Nanobody design against a RelE/ParE family toxin

A helical tryptophan is the most distinctive residue of this site on the target, a type II toxin-antitoxin system RelE/ParE family toxin from Bacteroidota. The binder was a nanobody. All structures and outcomes here are computed predictions, untested by experiment.

Target sequence: MANSTSFTSTLSSRAQKEITQAWGWYEERQQGLGDRFVKEIIARIHKIEQSPDRHPTRYRYYKETPVPVFPFLIIYRINKRKRTVRIVSIFHTSLNPRKKY

Starting nanobody: EVQLLESGGGLVQPGGSLRLSCAASGRTLIIKSMAWFRQAPGKERELVSEIRFGGKTNYADSVKGRFTISRDNSKNTLYLQMNSLKPEDTAVYYCNARTWSVRGDANYWGQGTLVTVSS

The predicted pose of the binder on its target:
Amino acid sequence: MANSTSFTSTLSSRAQKEITQAWGWYEERQQGLGDRFVKEIIARIHKIEQSPDRHPTRYRYYKETPVPVFPFLIIYRINKRKRTVRIVSIFHTSLNPRKKY
Amino acid sequence: EVQLLESGGGLVQPGGSLRLSCAASGRTLIIKSMAWFRQAPGKERELVSEIRFGGKTNYADSVKGRFTISRDNSKNTLYLQMNSLKPEDTAVYYCNARTWSVRGDANYWGQGTLVTVSS
Repeated sequence: MANSTSFTSTLSSRAQKEITQAWGWYEERQQGLGDRFVKEIIARIHKIEQSPDRHPTRYRYYKETPVPVFPFLIIYRINKRKRTVRIVSIFHTSLNPRKKY
Repeated sequence: EVQLLESGGGLVQPGGSLRLSCAASGRTLIIKSMAWFRQAPGKERELVSEIRFGGKTNYADSVKGRFTISRDNSKNTLYLQMNSLKPEDTAVYYCNARTWSVRGDANYWGQGTLVTVSS
């Protein structure tokens, strides 16, 4: 049975494209590295779903967390009423921070 | 959990065409690969074609040049265009999806759709 207290995640079209492009770049460098990248993202998203933000919601709606091993941030929003997580971007940390959102 | 629903099977004459569809629903967050398999009566299930993460495709030798796998991202649907069908293509066709999961890869199967190629 699925955990009824967990949040459920969706990916934005931006995040889907970013994951696919980065996966391809890593696979061209080393077979299997792109797969590791995607698995780290999935694992981090599952952690977000299991540990919803306990701090008060601020007027800023975005949260971020690093992807282990890889130079990316997961940028996301939480809807506590619907118990959903919207993954907005898988953002490379070397890019202009103003483009996170 | 991913649910897969095939459609588009039927009876067709040799040389004809069919287009199979597989609609994916449920937790489709990131799908590693999607594929078509088929199983003829009395035979083992065999890979027909797959489309991997990133878009690369693969085909069984027996269907190369006749079958085309594709995916419509807007409809979350996998297709198999089958042209120049032969009696040997008669089988139940199954949609398969593999996902990355925390406990390793997960495999999902549809219920199958029957394709019959006969005169």

Numbering is sequential along each chain. Initially, the binder's CDR1 loop placed L29 and I30 against target strand and helix residues, its CDR2 set F53 against that tryptophan, W23, and its CDR3 laid W100 and V102 along the target's D35 to H46 stretch. Each design was built on the best so far, called the working design.

Design 1. With I to V at position 30, the binder was predicted to associate less readily than the working design. Isoleucine had touched target L11, V38 and I42, whereas the shorter valine reached only I42, and binder L29 lost target T10. Thinner hydrophobic packing probably explained the loss.

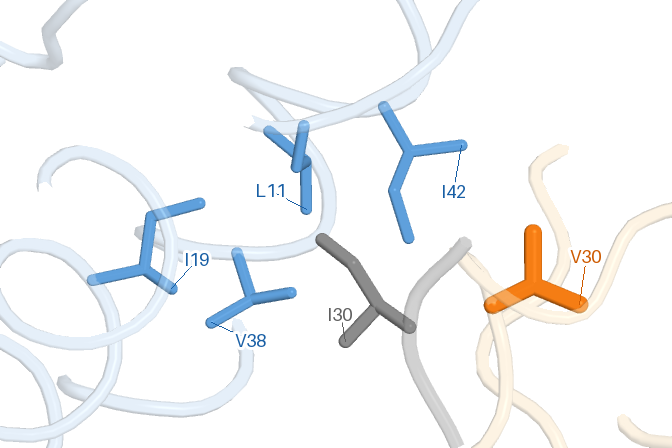
I to V at position 30 near target L11, I19, V38 and I42, with the old side chain gray, the new orange and target residues blue. Throughout, dashed lines are the polar contacts of just the one model drawn; the text goes by what most predictions agree on, which may be fewer bonds.

Design 2. A binder carrying W to Y at position 100 was expected to bind about as strongly as the working design, and was not kept. Tyrosine still lay against target D35, V38 and K39 but gave up I42. Its new hydrogen bond to D35 may have offset the smaller ring.

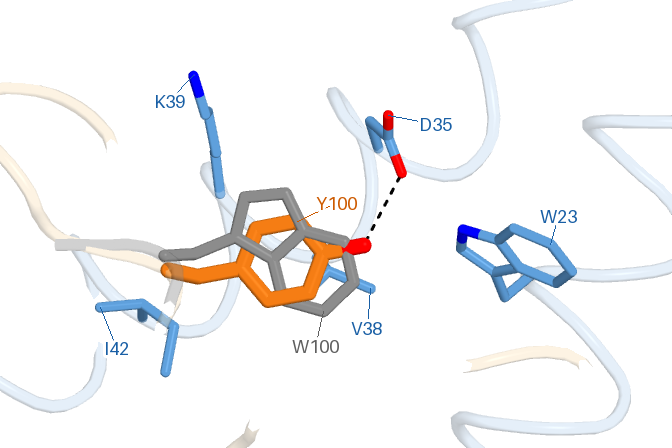
W to Y at position 100 near target D35, V38, K39 and I42.

Design 3. F to M at position 53 produced roughly equivalent modelled binding and was not adopted. Like phenylalanine, methionine covered target I19, T20 and W23, suggesting that a flexible hydrophobic chain could stand in for the ring.

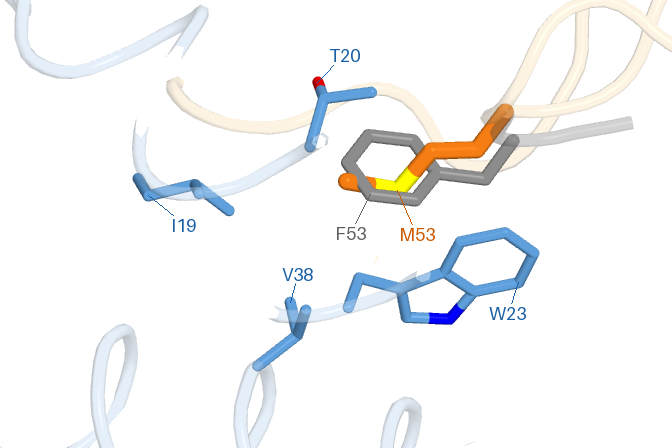
F to M at position 53 beside target I19, T20 and W23.

Design 4. After F to T at position 53, the nanobody was predicted to bind far less readily. It could not be placed reliably on the target. Short, polar threonine probably could not cover target I19, T20 and W23 as phenylalanine and methionine had.

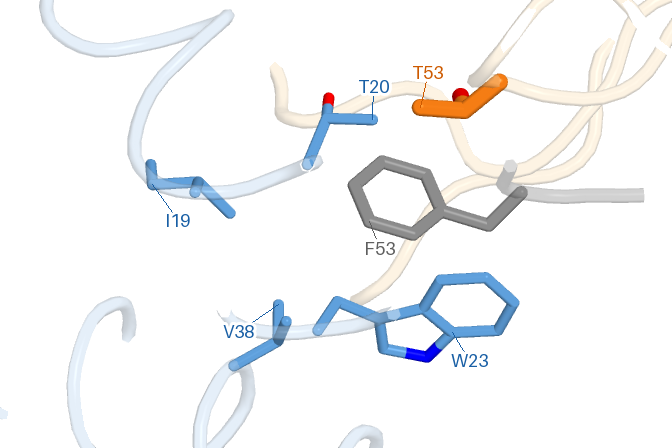
F to T at position 53 beside target I19, T20 and W23.

Design 5. For R to W at position 27, I to L at position 30 and F to L at position 53, computed affinity was lower. The pose became uncertain. Tryptophan could not reproduce arginine's salt bridge to target E49, and the leucines reshaped hydrophobic contact points, but no single replacement could be blamed.

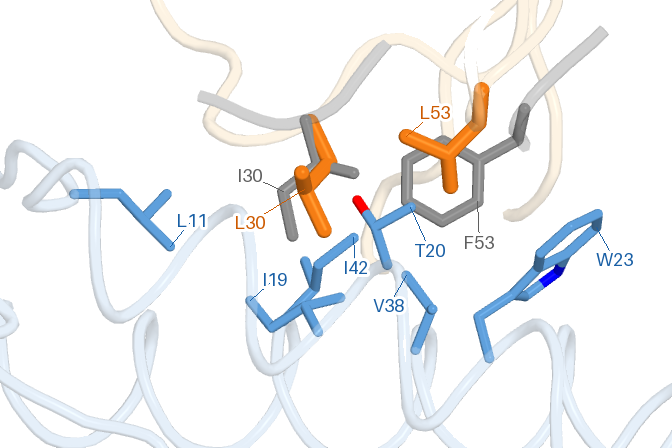
I to L at position 30 and F to L at position 53 near target L11, I19, W23 and I42.

Design 6. The variant with G to L at position 54 was predicted to associate less readily. Glycine had only grazed target T20 and W23, and no dependable pose emerged with leucine. The added bulk may have crowded that edge or strained the loop.

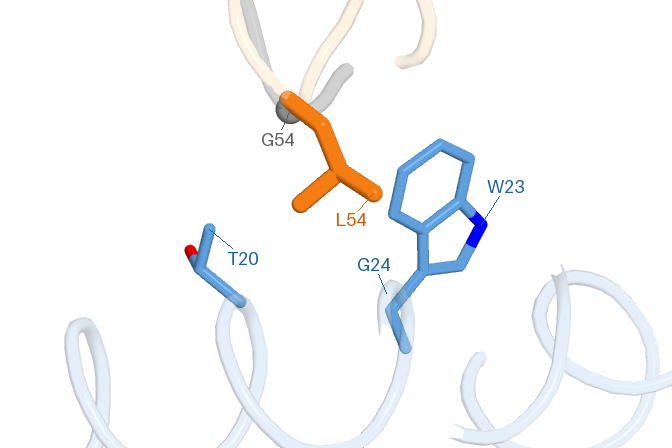
G to L at position 54, laid onto the earlier pose, near target T20, W23 and G24.

Design 7. Combining F to M at position 53, W to Y at position 100 and V to P at position 102 gave a binder expected to bind more strongly, and it became the working design. Methionine kept target T20 and W23, tyrosine hydrogen-bonded to target D35, and proline touched target I42 and H46 where valine had touched A43 and H46. In CDR1, R27 met target T8 and T28 gained a hydrogen bond to the target S9 backbone, while L29 lost packing. The first two replacements had been neutral separately, so loop stiffening by proline or the combination itself may have helped.

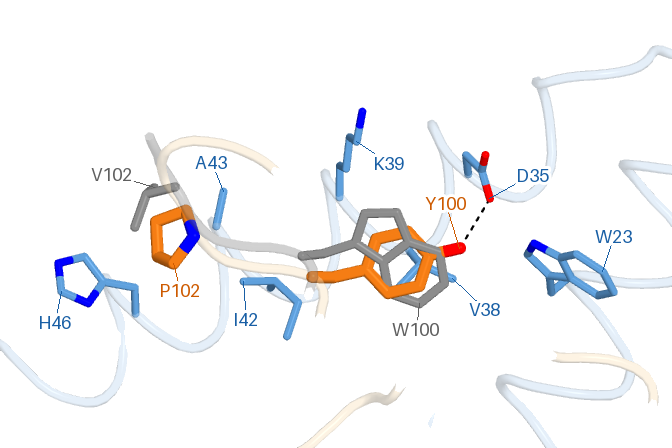
W to Y at position 100 and V to P at position 102 near target D35, K39, I42 and H46.

Design 8. R to G at position 27, T to K at position 28 and I to P at position 30 produced much looser predicted binding. No trustworthy pose remained. Threonine had hydrogen-bonded to target S9, and isoleucine had nestled among target L11, I19, V38 and I42. Glycine, lysine and proline together plausibly disturbed the loop that made those contacts.

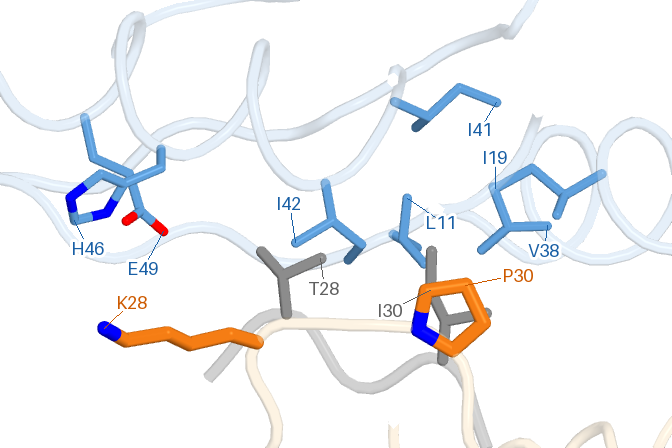
T to K at position 28 and I to P at position 30, laid onto the earlier pose, near target L11, I42 and E49.

Design 9. With L to F at position 29, G to N at position 54 and P to V at position 102, the nanobody was expected to bind less readily. Phenylalanine and asparagine firmed up faint contacts with target L11 and W23 respectively, but valine lost proline's hold on target I42 and H46. The added packing apparently did not cover the combined costs.

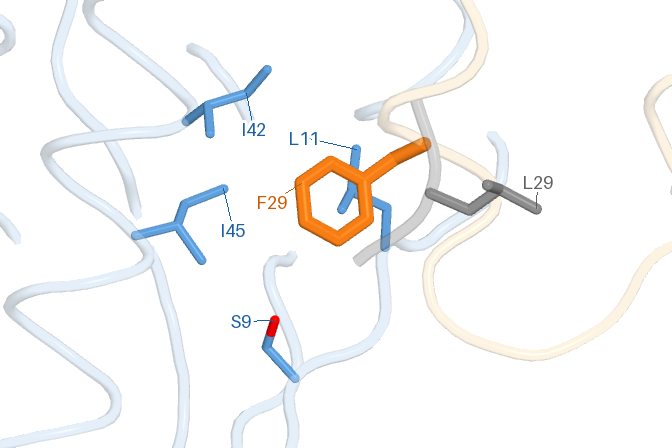
L to F at position 29 near target S9, L11, I42 and I45.

Design 10. For R to Q at position 27, Y to R at position 100 and S to M at position 101, predicted affinity was far lower. The binder's placement was unresolved. Losing the aromatic ring against target D35, V38 and K39 was one plausible cause, although it was not isolated.

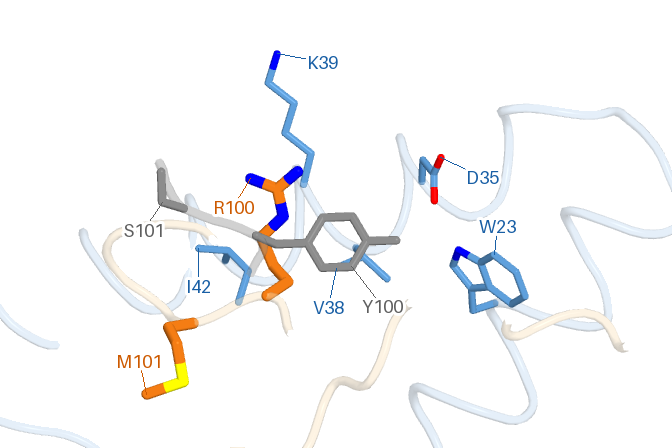
Y to R at position 100 and S to M at position 101 near target D35, V38, K39 and I42.

Design 11. The variant with L to I at position 29, Y to I at position 100 and S to W at position 101 was modelled as associating less readily. The pose shifted. Where serine had brushed target I42, tryptophan spread across the hydrophobic patch, including target L11, I19 and I45. However, position 100 lost its hydrogen bond to target D35, and binder I30 left target L11. Burying a large side chain seemingly came at the expense of the existing fit.

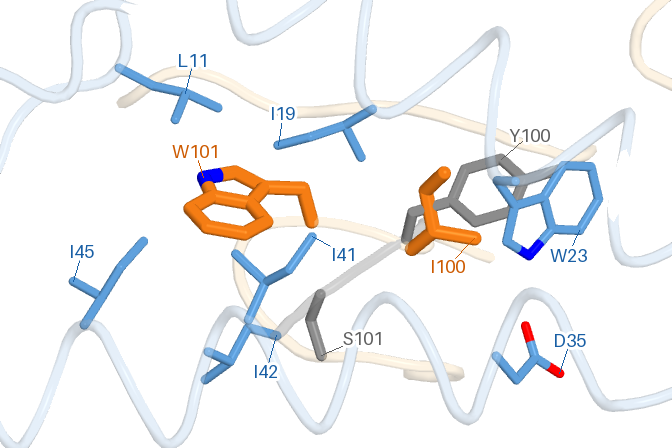
Y to I at position 100 and S to W at position 101 near target L11, W23, D35 and I42, with the old binder laid onto the new pose.

Design 12. A binder with I to L at position 30, P to V at position 102 and D to E at position 105 was predicted to bind about as strongly, and was set aside. Leucine preserved isoleucine's hydrophobic partners, valine kept target H46 but not I42, and glutamate lost only a marginal contact with target K39. Proline thus seemed dispensable in this combination.

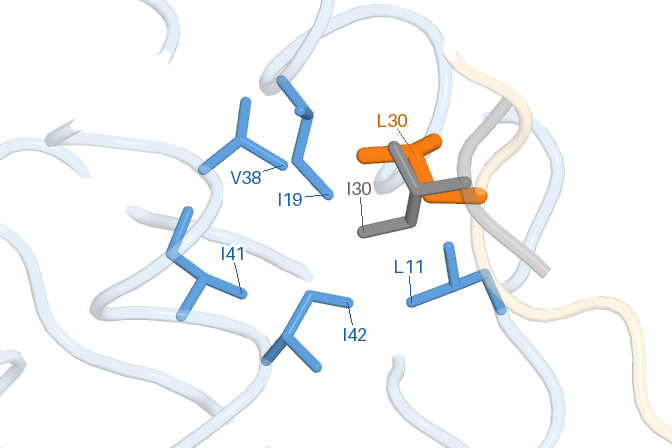
I to L at position 30 among target L11, I19, V38 and I42.

Design 13. T to I at position 99 produced tighter computed binding and entered the working design. Neither residue held a lasting target contact. Elsewhere, binder L29 gained target T10, L11 and I42, while binder R27 and T28 lost the contacts acquired in design 7. The effect was presumably indirect, perhaps through loop shape.

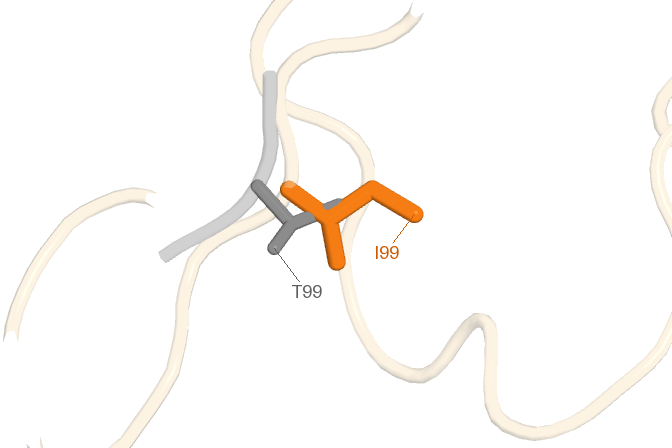
T to I at position 99, with no target residue close enough to draw.

Design 14. After R to S at position 27, K to L at position 32 and P to M at position 102, the nanobody was predicted to bind far less readily. No convincing pose was found. Leucine could not supply lysine's salt bridge to target D35, a possible cause, but replacing proline beside target I42 and H46, or arginine near target T8, may also have mattered.

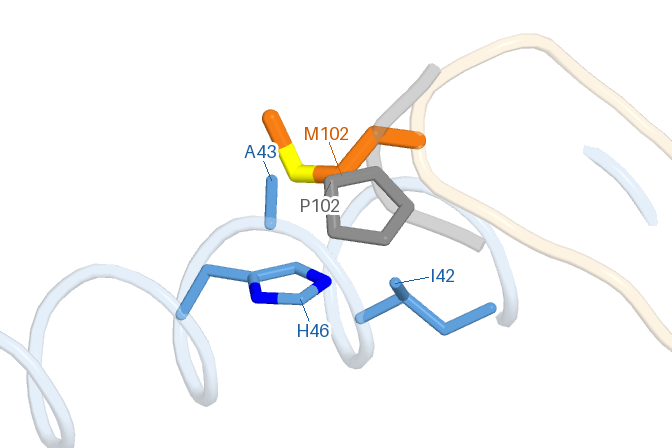
P to M at position 102 near target I42, A43 and H46.

Design 15. For S to R at position 101, modelled affinity was higher, and the replacement was kept. Arginine, like serine, only skimmed target I42, and binder M53 lost target T20. The contacts did not explain the gain.

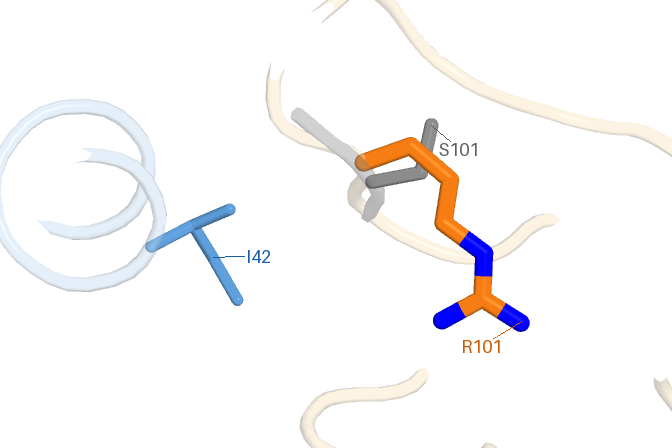
S to R at position 101 beside target I42.

Design 16. With T to I at position 28, I to V at position 30 and A to V at position 106, the binder was predicted to associate more readily, and it became the working design. Positions 28 and 106 had no persistent target contact just before or after, while binder R27 regained target T8. V30 lost target L11 but, unlike in design 1, held I19 and V38 as well as I42. The changed surroundings may have accommodated valine, though no replacement could be credited alone.

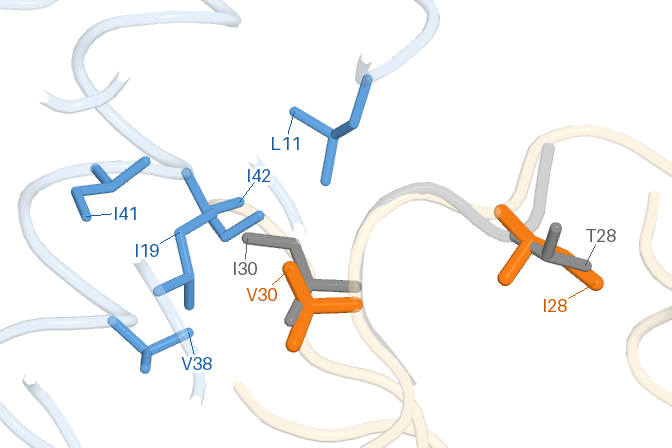
I to V at position 30 and T to I at position 28 near target L11, I19, V38 and I42.

Design 16 was the best overall, with a confidently modelled interface and far better predicted binding than the start. It carried I28, V30, M53, I99, Y100, R101, P102 and V106.

Final nanobody: EVQLLESGGGLVQPGGSLRLSCAASGRILVIKSMAWFRQAPGKERELVSEIRMGGKTNYADSVKGRFTISRDNSKNTLYLQMNSLKPEDTAVYYCNARIYRPRGDVNYWGQGTLVTVSS

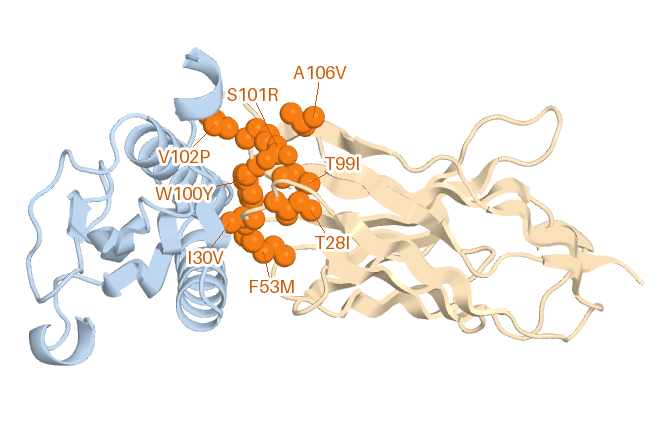
The final complex, with the target pale blue, the binder pale orange and side chains that differ from the start as orange spheres.

The predictions favored a hydrophobic core with polar contacts at its edges. Leucine at binder position 29 lay along the target's S9 to L11 strand, a branched hydrophobic residue at 30 met target I19, V38 and I42, and phenylalanine or methionine at 53 covered target W23. Position 100 suited an aromatic ring, and position 102 a compact nonpolar residue beside target H46. At the edges, binder K32 and Y100 bonded to target D35, despite the like charge of binder D105 nearby, and binder R27 hydrogen-bonded to target T8. Isoleucine at 99 and arginine at 101 were favored with little or no direct contact.

The predictions argued against a short polar residue at 53 and bulk at 54. Less certainly, since these came with other replacements, they disfavored proline at 30, a nonaromatic residue at 100 and loss of the positive charge at 32.